# Nanobody mutations against archaeal cell division control protein 48

The target is cell division control protein 48, an AAA family protein from Archaea.

Target sequence: GPMANSSVELRVSEAYPRDVGRKIVRIDRQTAARLGVEVGDFVKVSKGDRSVVAVVWPLRPDDEGRGIIRMDGYLRAALGVTVGDTVTVEKAE

Starting nanobody, numbered sequentially along the chain: QLQLVESGGGLVQAGGSMRLSCAASRNISGDIMGWHRQAPGKQRELVAKIYDDGTVYADSVKGRFTISRDNTKNTVYLQMNSLKVEDTAVYYCAAIDLNTVQKYWGQGTQVTVSS

Folding the sequences together gives this model.
């Protein structure tokens, strides 16, 4: 795939219920391609001076193309964000 | 701590089949599990991975290799069919712990495909 050293801005949405308590974030296929990541890769999610590292998981087909990132309340609290806020996402080592 | 131990490697003729196993030291339900390989002089590359919602395969092995797991045995498998000489490599089991966001590796098992 293409070399991706970019970041993307995504709108925070609630995690699917079964994801709660796992340090995963769900992004769509287009976003994963832009970031150069696949399922199981790590991403850094940032808001202001706060950031977390999470494992990439795929969004369900119904969520493709919506520009969202799904994360649970623990990750949202760590970032100081609420549903609807925008975060920056980039590939992590 | 998560320990991964591969087994099942060895010598096989081209066109043959082989099944690798990876025993994990704890429950791996919910984790991402995978197989990678490293041929002499090459970088380690993904072969296959398995997670709750599906599987991912490298293009070079699609249709020939199948990853599966048995969560009751904490074991991940790689069934390799129609083996080619270019499949010769050390095969490594990998796990991603979703609580700690850490990747764990086994020590590897050698697969040698002879013509």
């Amino acid at each position: 795939g293409p070399m991706a050293n970019s970041s993307v801005e995504l709108r925070v949405s609630e995690a699917y219920p079964r994801d709660v308590g796992r340090k995963i974030v769900r992004i769509d296929r287009q976003t994963a391609a832009r970031l150069g990541v696949e399922v199981g890769d790590f991403v850094k999610v940032s808001k202001g001076d706060r950031s977390v590292v999470a494992v990439v998981w795929p969004l369900r087909p119904d969520d493709e193309g919506r520009g969202i990132i799904r994360m649970d309340g623990y990750l949202r609290a760590a970032l100081g964000v609420t549903v609807g806020d925008t975060v920056t996402v980039e590939k992590a080592e | 701590q998560l320990q991964l131990v591969e087994s099942g490697g060895g010598l096989v003729q081209a066109g043959g089949s082989m099944r690798l196993s990876c025993a994990a030291s704890r429950n791996i339900s919910g984790d991402i599990m995978g197989w990678h390989r490293q041929a002499p002089g090459k970088q380690r590359e993904l072969v296959a991975k398995i997670y709750d919602d599906g599987t991912v395969y490298a293009d070079s092995v699609k249709g020939r290799f199948t990853i599966s797991r048995d969560n009751t045995k904490n074991t991940v498998y790689l069934q390799m069919n129609s083996l080619k000489v270019e499949d010769t490599a050390v095969y490594y089991c990998a796990a991603i712990d979703l609580n700690t966001v850490q990747k764990y590796w086994g020590q590897g098992t050698q697969v040698t495909v002879s013509s």

Every structure and outcome here is a prediction, and none rests on a measurement.

## Trial 1: Asp53Met and Gln102Leu

What happens when the starting nanobody, our first parent, takes Asp53Met in CDR2 and Gln102Leu in CDR3?

It ranks far lower. Asp53 forms salt bridges with target Arg18 and Arg26 and a hydrogen bond to target Trp57, whereas Gln102 only grazes target Phe42. The variant cannot be placed reliably on the target. Losing the acid is the likelier cause, since methionine cannot balance the arginines' positive charge.

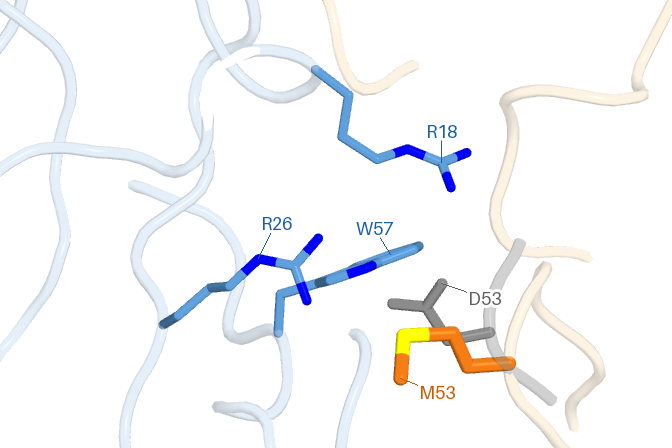
Asp53Met, with the old side chain in gray, the new one in orange, and target Arg18, Arg26 and Trp57 in blue. Only one of the repeated predictions is pictured each time, with dashes for its possible hydrogen bonds; the discussion ignores those that don't recur across predictions.

## Trial 2: Ile96His and Gln102Trp

How does CDR3 respond to the rings introduced by Ile96His and Gln102Trp?

Computed binding goes down sharply. Ile96 rests against target Gly40, Phe42 and Val55, and the variant has no dependable binding position. Polar histidine probably suits this hydrophobic patch poorly, although the bulky tryptophan near target Phe42 may also contribute.

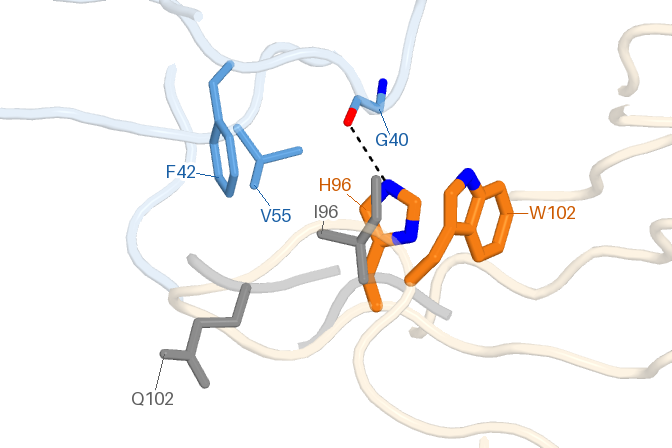
Ile96His and Gln102Trp beside target Gly40, Phe42 and Val55.

## Trial 3: Gly30Glu and Tyr51Trp

What comes of Gly30Glu in CDR1 together with Tyr51Trp in CDR2?

The design ranks lower. Tyr51 lies against target Val39, Trp57 and Pro58, and tryptophan gives up the Pro58 contact. Glu30 merely brushes target Arg22. Elsewhere, binder Asp53 loses its hydrogen bond to target Trp57, and binder Val101 leaves target Val53. The larger ring may shift how the nanobody sits.

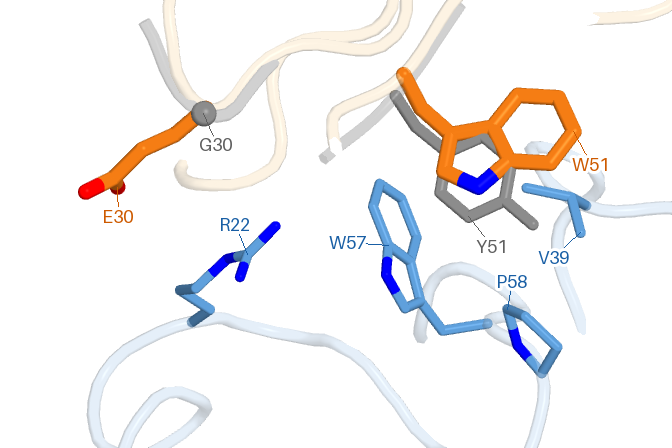
Tyr51Trp and Gly30Glu with target Arg22, Val39, Trp57 and Pro58.

## Trial 4: Ile32His and Tyr51Leu

Where do Ile32His in CDR1 and Tyr51Leu in CDR2 leave the design?

It ranks much lower than the parent. Both original residues cover target Val39 and Trp57, and no convincing complex emerges without them. Adding polarity at one position while removing a flat ring at the other plausibly spoils their shared packing.

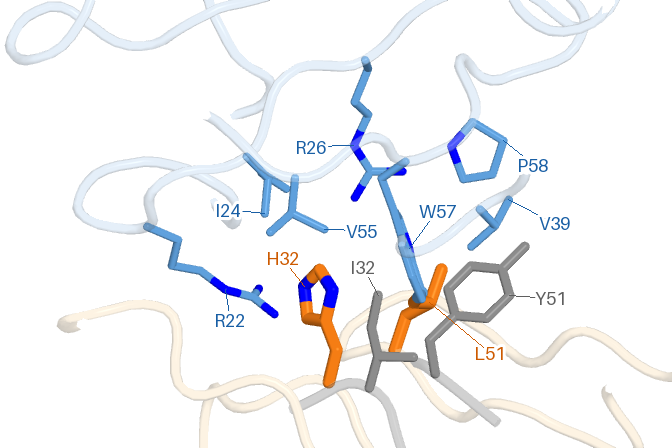
Ile32His and Tyr51Leu among target residues including Val39, Trp57 and Pro58.

## Trial 5: Asp52Glu and Asp53Gln

What if CDR2's neighbouring aspartates are lengthened by Asp52Glu and Asp53Gln?

Predicted binding goes down steeply. In the parent, Asp52 pairs with target Arg22, and Asp53 with target Arg18 and Arg26. The variant's placement is too uncertain to read. Glutamine can form hydrogen bonds but carries no charge, while glutamate moves the remaining charge outward, so either could upset the pairing.

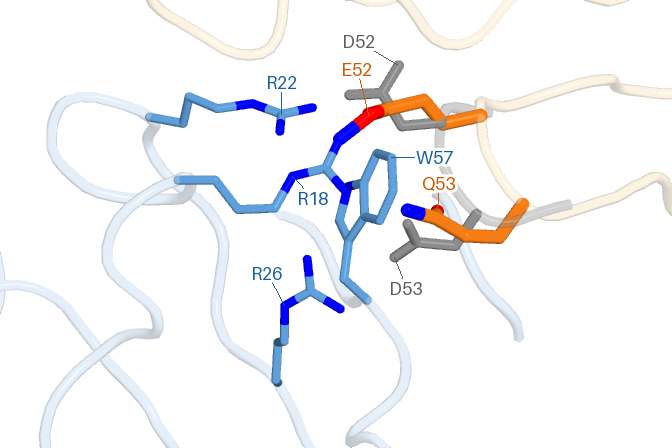
Asp53Gln and Asp52Glu near target Arg18, Arg22, Arg26 and Trp57.

## Trial 6: Gly30Gln and Gln102Arg

What do Gly30Gln in CDR1 and Gln102Arg in CDR3 do?

The variant ranks higher and becomes the parent. Both positions stay peripheral, with Gln30 skimming target Arg22 and Arg102 skimming target Phe42. The hydrogen bond to target Trp57 passes from binder Asp53 to Asp52. These contacts do not clearly explain the gain.

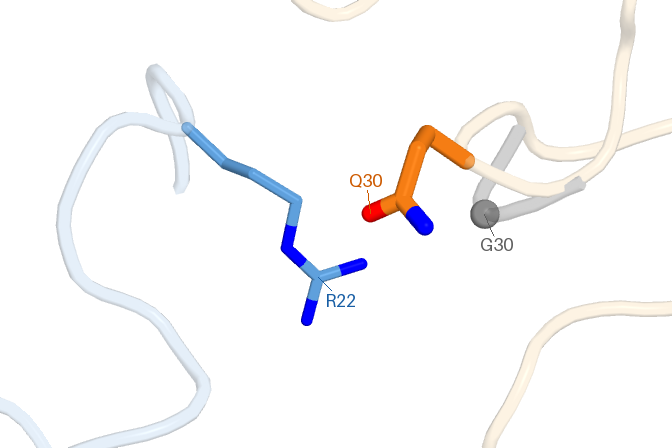
Gly30Gln next to target Arg22.

## Trial 7: Asp53Glu and Lys103Leu

How does the new parent fare with Asp53Glu in CDR2 and Lys103Leu in CDR3?

Computed binding goes up, and both mutations are carried forward. Glu53 keeps the negative charge and the salt bridges to target Arg18 and Arg26. Leu103, like the lysine, has only glancing contact with target Phe42. A longer reach or less positive charge facing an arginine-rich site might help, but the trial cannot separate them.

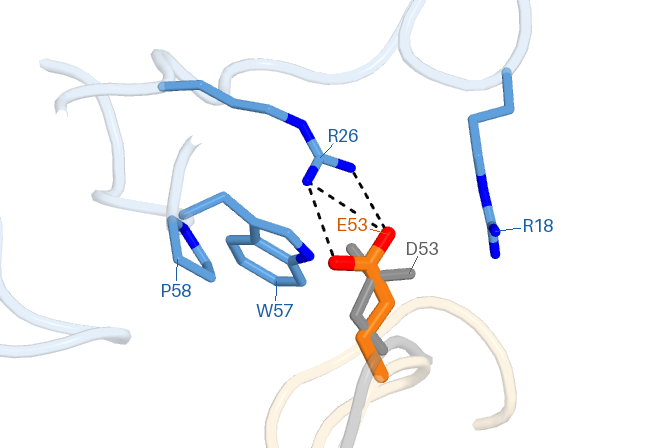
Asp53Glu with target Arg18, Arg26, Trp57 and Pro58.

## Trial 8: Val56Thr and Leu98Pro

What follows from Val56Thr in CDR2 and Leu98Pro in CDR3?

This design ranks higher and takes over as the parent. Leu98 contacts target Arg22, Ile24, Val55 and Trp57. Proline keeps only Arg22 and Trp57, but restores a backbone-to-backbone hydrogen bond with target Lys23 that the starting design also makes. Binder Asn99 loses its own bond to Lys23, and binder Val101 settles onto target Val55. Thr56 gives up a faint contact with target Glu38.

Proline restricts the backbone and may hold the loop in a useful shape, though the threonine could share the credit.

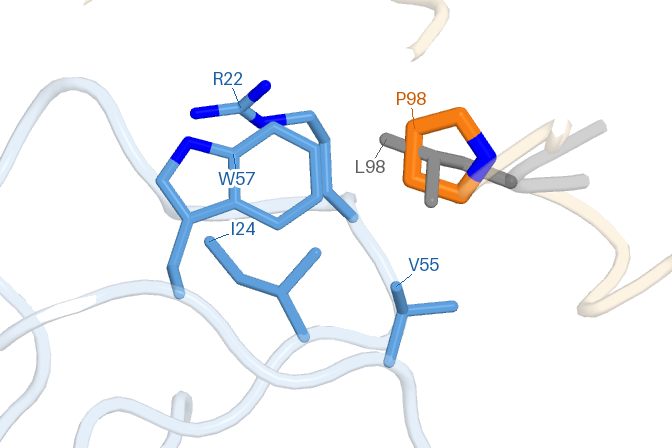
Leu98Pro against target Arg22, Ile24, Val55 and Trp57.

## Trial 9: Ile96Val and Asn99Ser

What is the effect of trimming CDR3 side chains with Ile96Val and Asn99Ser?

The ranking is about the same, and the parent stays. Val96 loses target Gly40 but holds Phe42 and Val55, while position 99 remains marginal. Binder Ile32 picks up target Gly40, and target Arg22 trades packing with binder Pro98 for a hydrogen bond with Gln30. The gains and losses may cancel.

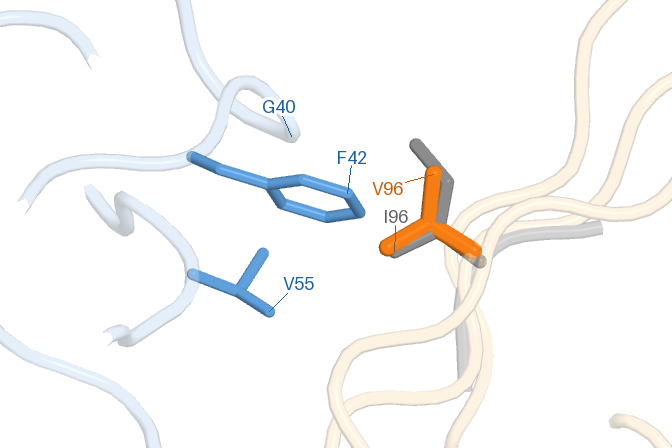
Ile96Val beside target Gly40, Phe42 and Val55.

## Trial 10: Glu53Trp and Leu103Tyr

How do the aromatic mutations Glu53Trp in CDR2 and Leu103Tyr in CDR3 perform?

Computed binding goes down by a wide margin. Trp53 abandons the salt bridges to target Arg18 and Arg26 and lies along target Pro58, Leu59 and Arg60. Tyr103 now leans on target Phe42. Binder Asp52 switches from target Arg22 to Arg26 and loses its hydrogen bond to target Trp57. The added packing apparently cannot replace the charge network.

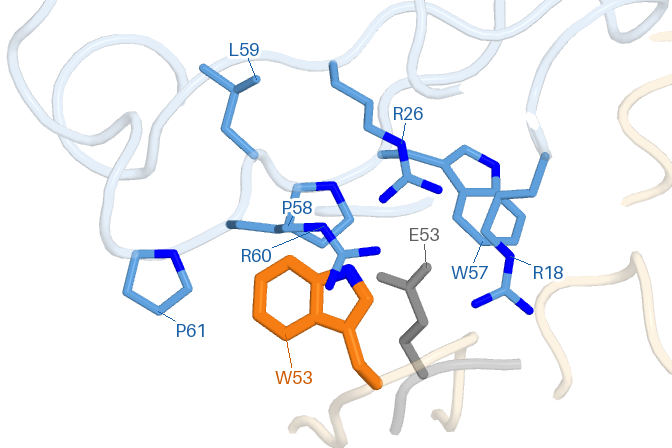
Glu53Trp with target residues including Arg18, Arg26, Pro58, Leu59 and Arg60.

## Trial 11: Gln30Asp and Val101Ile

What happens with Gln30Asp in CDR1 and Val101Ile in CDR3?

The variant ranks lower. Val101 nestles among target Lys23, Phe42, Val53, Ala54 and Val55, and isoleucine loses both of those valines. Asp30 stays at the fringe, while binder Pro98 comes away from target Arg22. Even one extra carbon at position 101 may disturb a close fit.

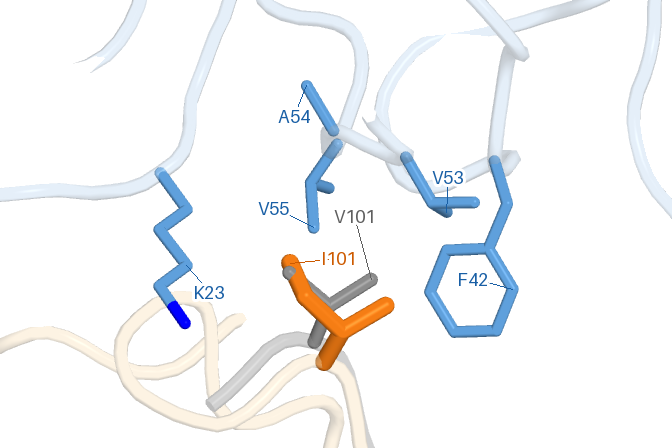
Val101Ile among target Lys23, Phe42, Val53, Ala54 and Val55.

## Trial 12: Pro98Gln and Arg102Trp

How does a CDR3 carrying Pro98Gln and Arg102Trp compare with the parent's?

The design ranks far lower. Gln98 looks well accommodated: it keeps the backbone bond to target Lys23, hydrogen-bonds to target Arg22, and exchanges target Trp57 for Ile24 and Val55. Trp102 hardly meets target Phe42.

The cost may lie in CDR2. Although binder Asp52 and Glu53 now rest on target Trp57, Asp52 loses its hydrogen bond there and its salt bridge to target Arg22. Binder Lys49 also loses its packing against target Val39.

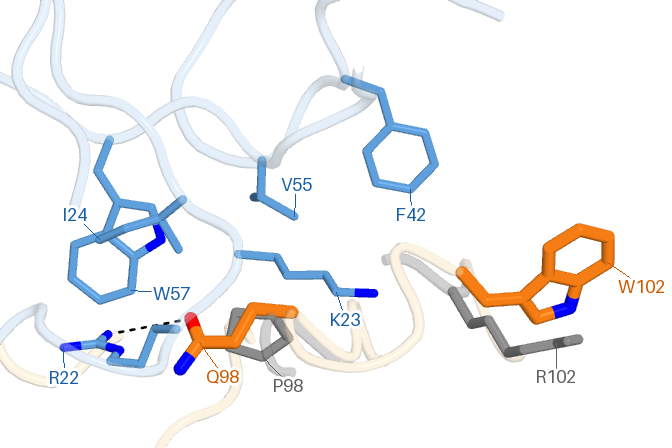
Pro98Gln and Arg102Trp with target Arg22, Lys23, Ile24, Phe42, Val55 and Trp57.

## Trial 13: Gln30Trp and Val101Ile

What if Val101Ile is paired with Gln30Trp?

Predicted binding goes down. Trp30 gains packing and a backbone hydrogen bond with target Arg22, but Ile101 again loses target Val55. Packing is also lost between binder Pro98 and target Arg22, and between binder Lys49 and target Val39. The resemblance to trial 11 points toward isoleucine, though both trials also remove Gln30.

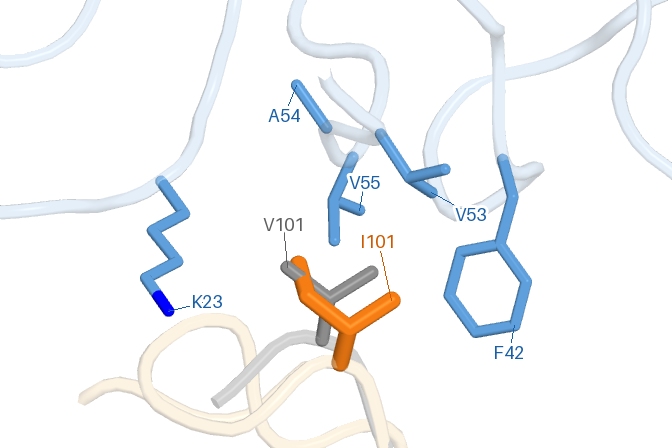
Val101Ile surrounded by target Lys23, Phe42, Val53, Ala54 and Val55.

## Trial 14: Gln30Val and Lys49Ile

What do the hydrophobic mutations Gln30Val in CDR1 and Lys49Ile in CDR2 bring?

The variant ranks much lower. Lys49 forms a salt bridge with target Glu38 and a hydrogen bond to the backbone of target Val39. An isoleucine side chain can do neither, and the variant finds no trustworthy position. With Gln30 so lightly engaged, the lysine is probably the greater loss.

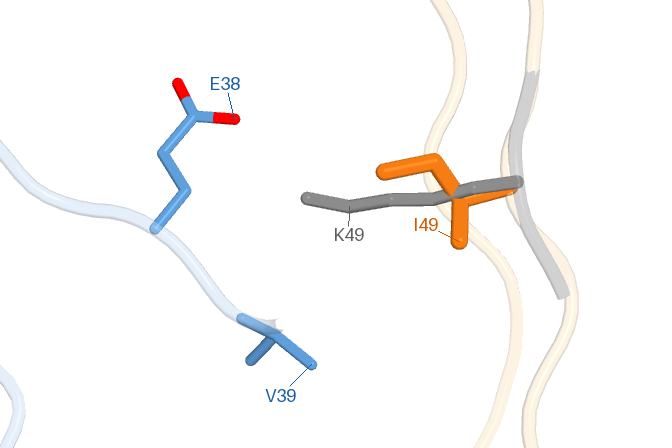
Lys49Ile, overlaid on the parent's pose, near target Glu38 and Val39.

## Trial 15: Tyr51Phe and Glu53Tyr

How does CDR2 respond to Tyr51Phe and Glu53Tyr?

Computed binding goes down sharply. No reliable complex is predicted, so the new contacts are unknown. Phenylalanine keeps the ring that meets target Val39, Trp57 and Pro58, whereas Tyr53 lacks the charge that pairs with target Arg18 and Arg26. The missing acid is the stronger suspect, but the hydroxyl of Tyr51 could matter too.

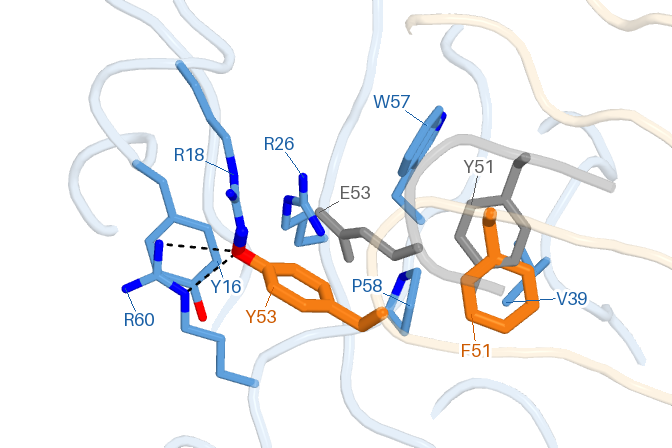
Glu53Tyr and Tyr51Phe with target residues including Arg18, Arg26, Val39, Trp57 and Pro58.

## Trial 16: Glu53Asp and Ile96Val

What results from shortening side chains through Glu53Asp and Ile96Val?

Predicted binding is essentially unchanged, so the parent is kept. Asp53 still bridges to target Arg18 and Arg26, Val96 again loses target Gly40, and binder Gln30 engages target Arg22 more closely. Taken with trial 9, this suggests that charge matters more than length at position 53.

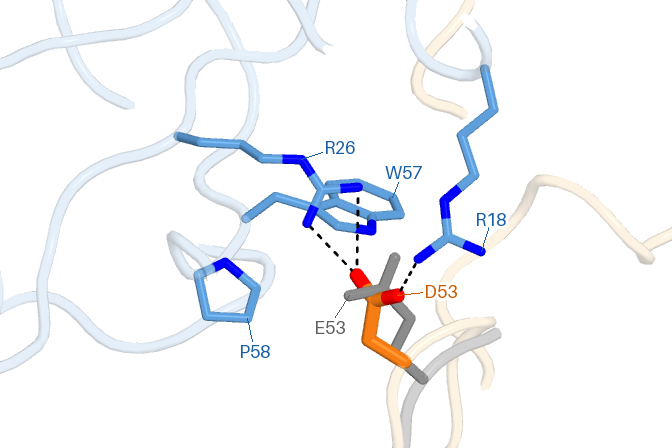
Glu53Asp beside target Arg18, Arg26, Trp57 and Pro58.

## Trial 17: Lys49Tyr and Ile96His

Where does the design stand after Lys49Tyr in CDR2 and Ile96His in CDR3?

It ranks far lower. Tyrosine cannot supply lysine's salt bridge to target Glu38, and histidine brings polarity to the position facing target Gly40, Phe42 and Val55. The variant has no well-defined placement, and either change could be responsible.

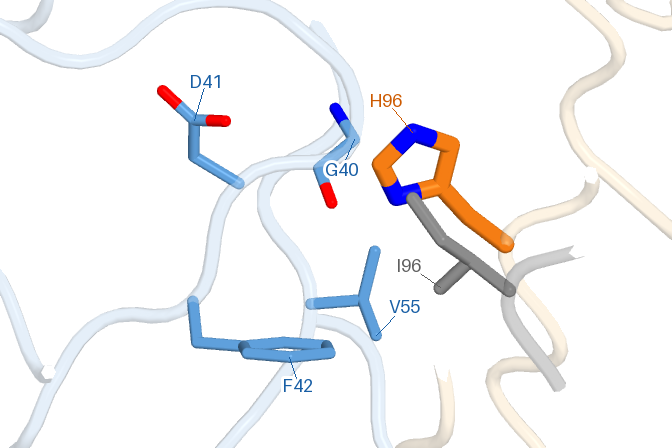
Ile96His with target Gly40, Asp41, Phe42 and Val55.

## Trial 18: Tyr51Val and Val101Leu

What comes of a smaller side chain through Tyr51Val and a larger one through Val101Leu?

Computed binding goes down greatly, and the modelled complex is too uncertain to interpret. Valine is probably too short to span target Val39, Trp57 and Pro58 as Tyr51 does. Leucine may also crowd the space by target Phe42 and Val55 that Val101 fills.

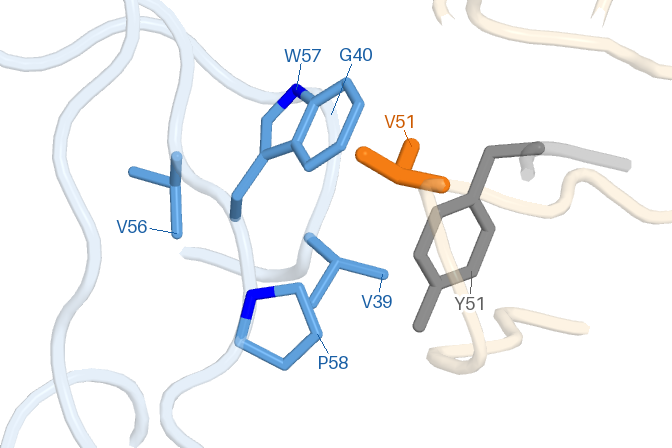
Tyr51Val near target Val39, Gly40, Val56, Trp57 and Pro58.

## Trial 19: Asp52Trp and Pro98Gln

How do Asp52Trp in CDR2 and Pro98Gln in CDR3 fare together?

The pair ranks far lower than the parent. Asp52 makes salt bridges to target Arg18 and Arg22 and a hydrogen bond to target Trp57, while Pro98 sits against the same Arg22 and Trp57. No credible arrangement is found for the variant. A bulky, neutral tryptophan likely breaks this network, and glutamine may loosen CDR3.

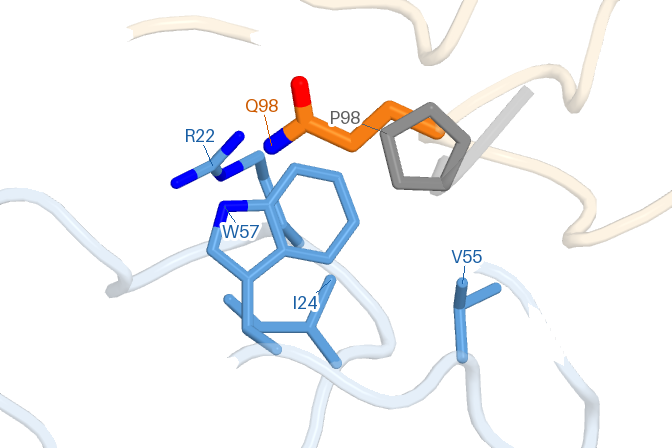
Pro98Gln, superimposed on the parent's pose, with target Arg22, Ile24, Val55 and Trp57.

## The final design

The best design is the one from trial 8, carrying Gly30Gln, Asp53Glu, Val56Thr, Leu98Pro, Gln102Arg and Lys103Leu. It ranks far higher than the starting nanobody, and its interface is predicted with confidence.

Final sequence: QLQLVESGGGLVQAGGSMRLSCAASRNISQDIMGWHRQAPGKQRELVAKIYDEGTTYADSVKGRFTISRDNTKNTVYLQMNSLKVEDTAVYYCAAIDPNTVRLYWGQGTQVTVSS

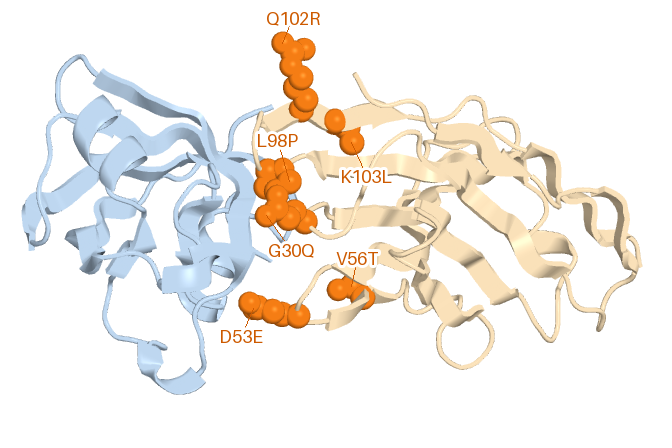
The whole final complex, with the target in pale blue, the binder in pale orange, and side chains that differ from the start as orange spheres.

## What this target wants from a binder

The predictions favor complementary charges in CDR2. Binder Asp52 and an acid at position 53, either glutamate or aspartate, meet the cluster of target Arg18, Arg22 and Arg26, while binder Lys49 pairs with target Glu38. Every variant that removes one of these charges ranks far lower.

They also favor closely fitted hydrophobic side chains. Binder Ile32 and Tyr51 cover target Val39 and Trp57, while isoleucine or valine at position 96 and valine at 101 cover target Phe42 and Val55. Proline is preferred at position 98, where the binder's backbone bonds to that of target Lys23. Binder positions 30, 56, 102 and 103 all change in higher-ranking designs, but their sparse contacts support no firm rule.

The changes to avoid, on these predictions, are neutral residues at 49, 52 or 53, histidine at 32 or 96, a smaller or bulkier side chain at 51, and enlargement at 101. Because every trial pairs two mutations, each preference for a single position remains an inference.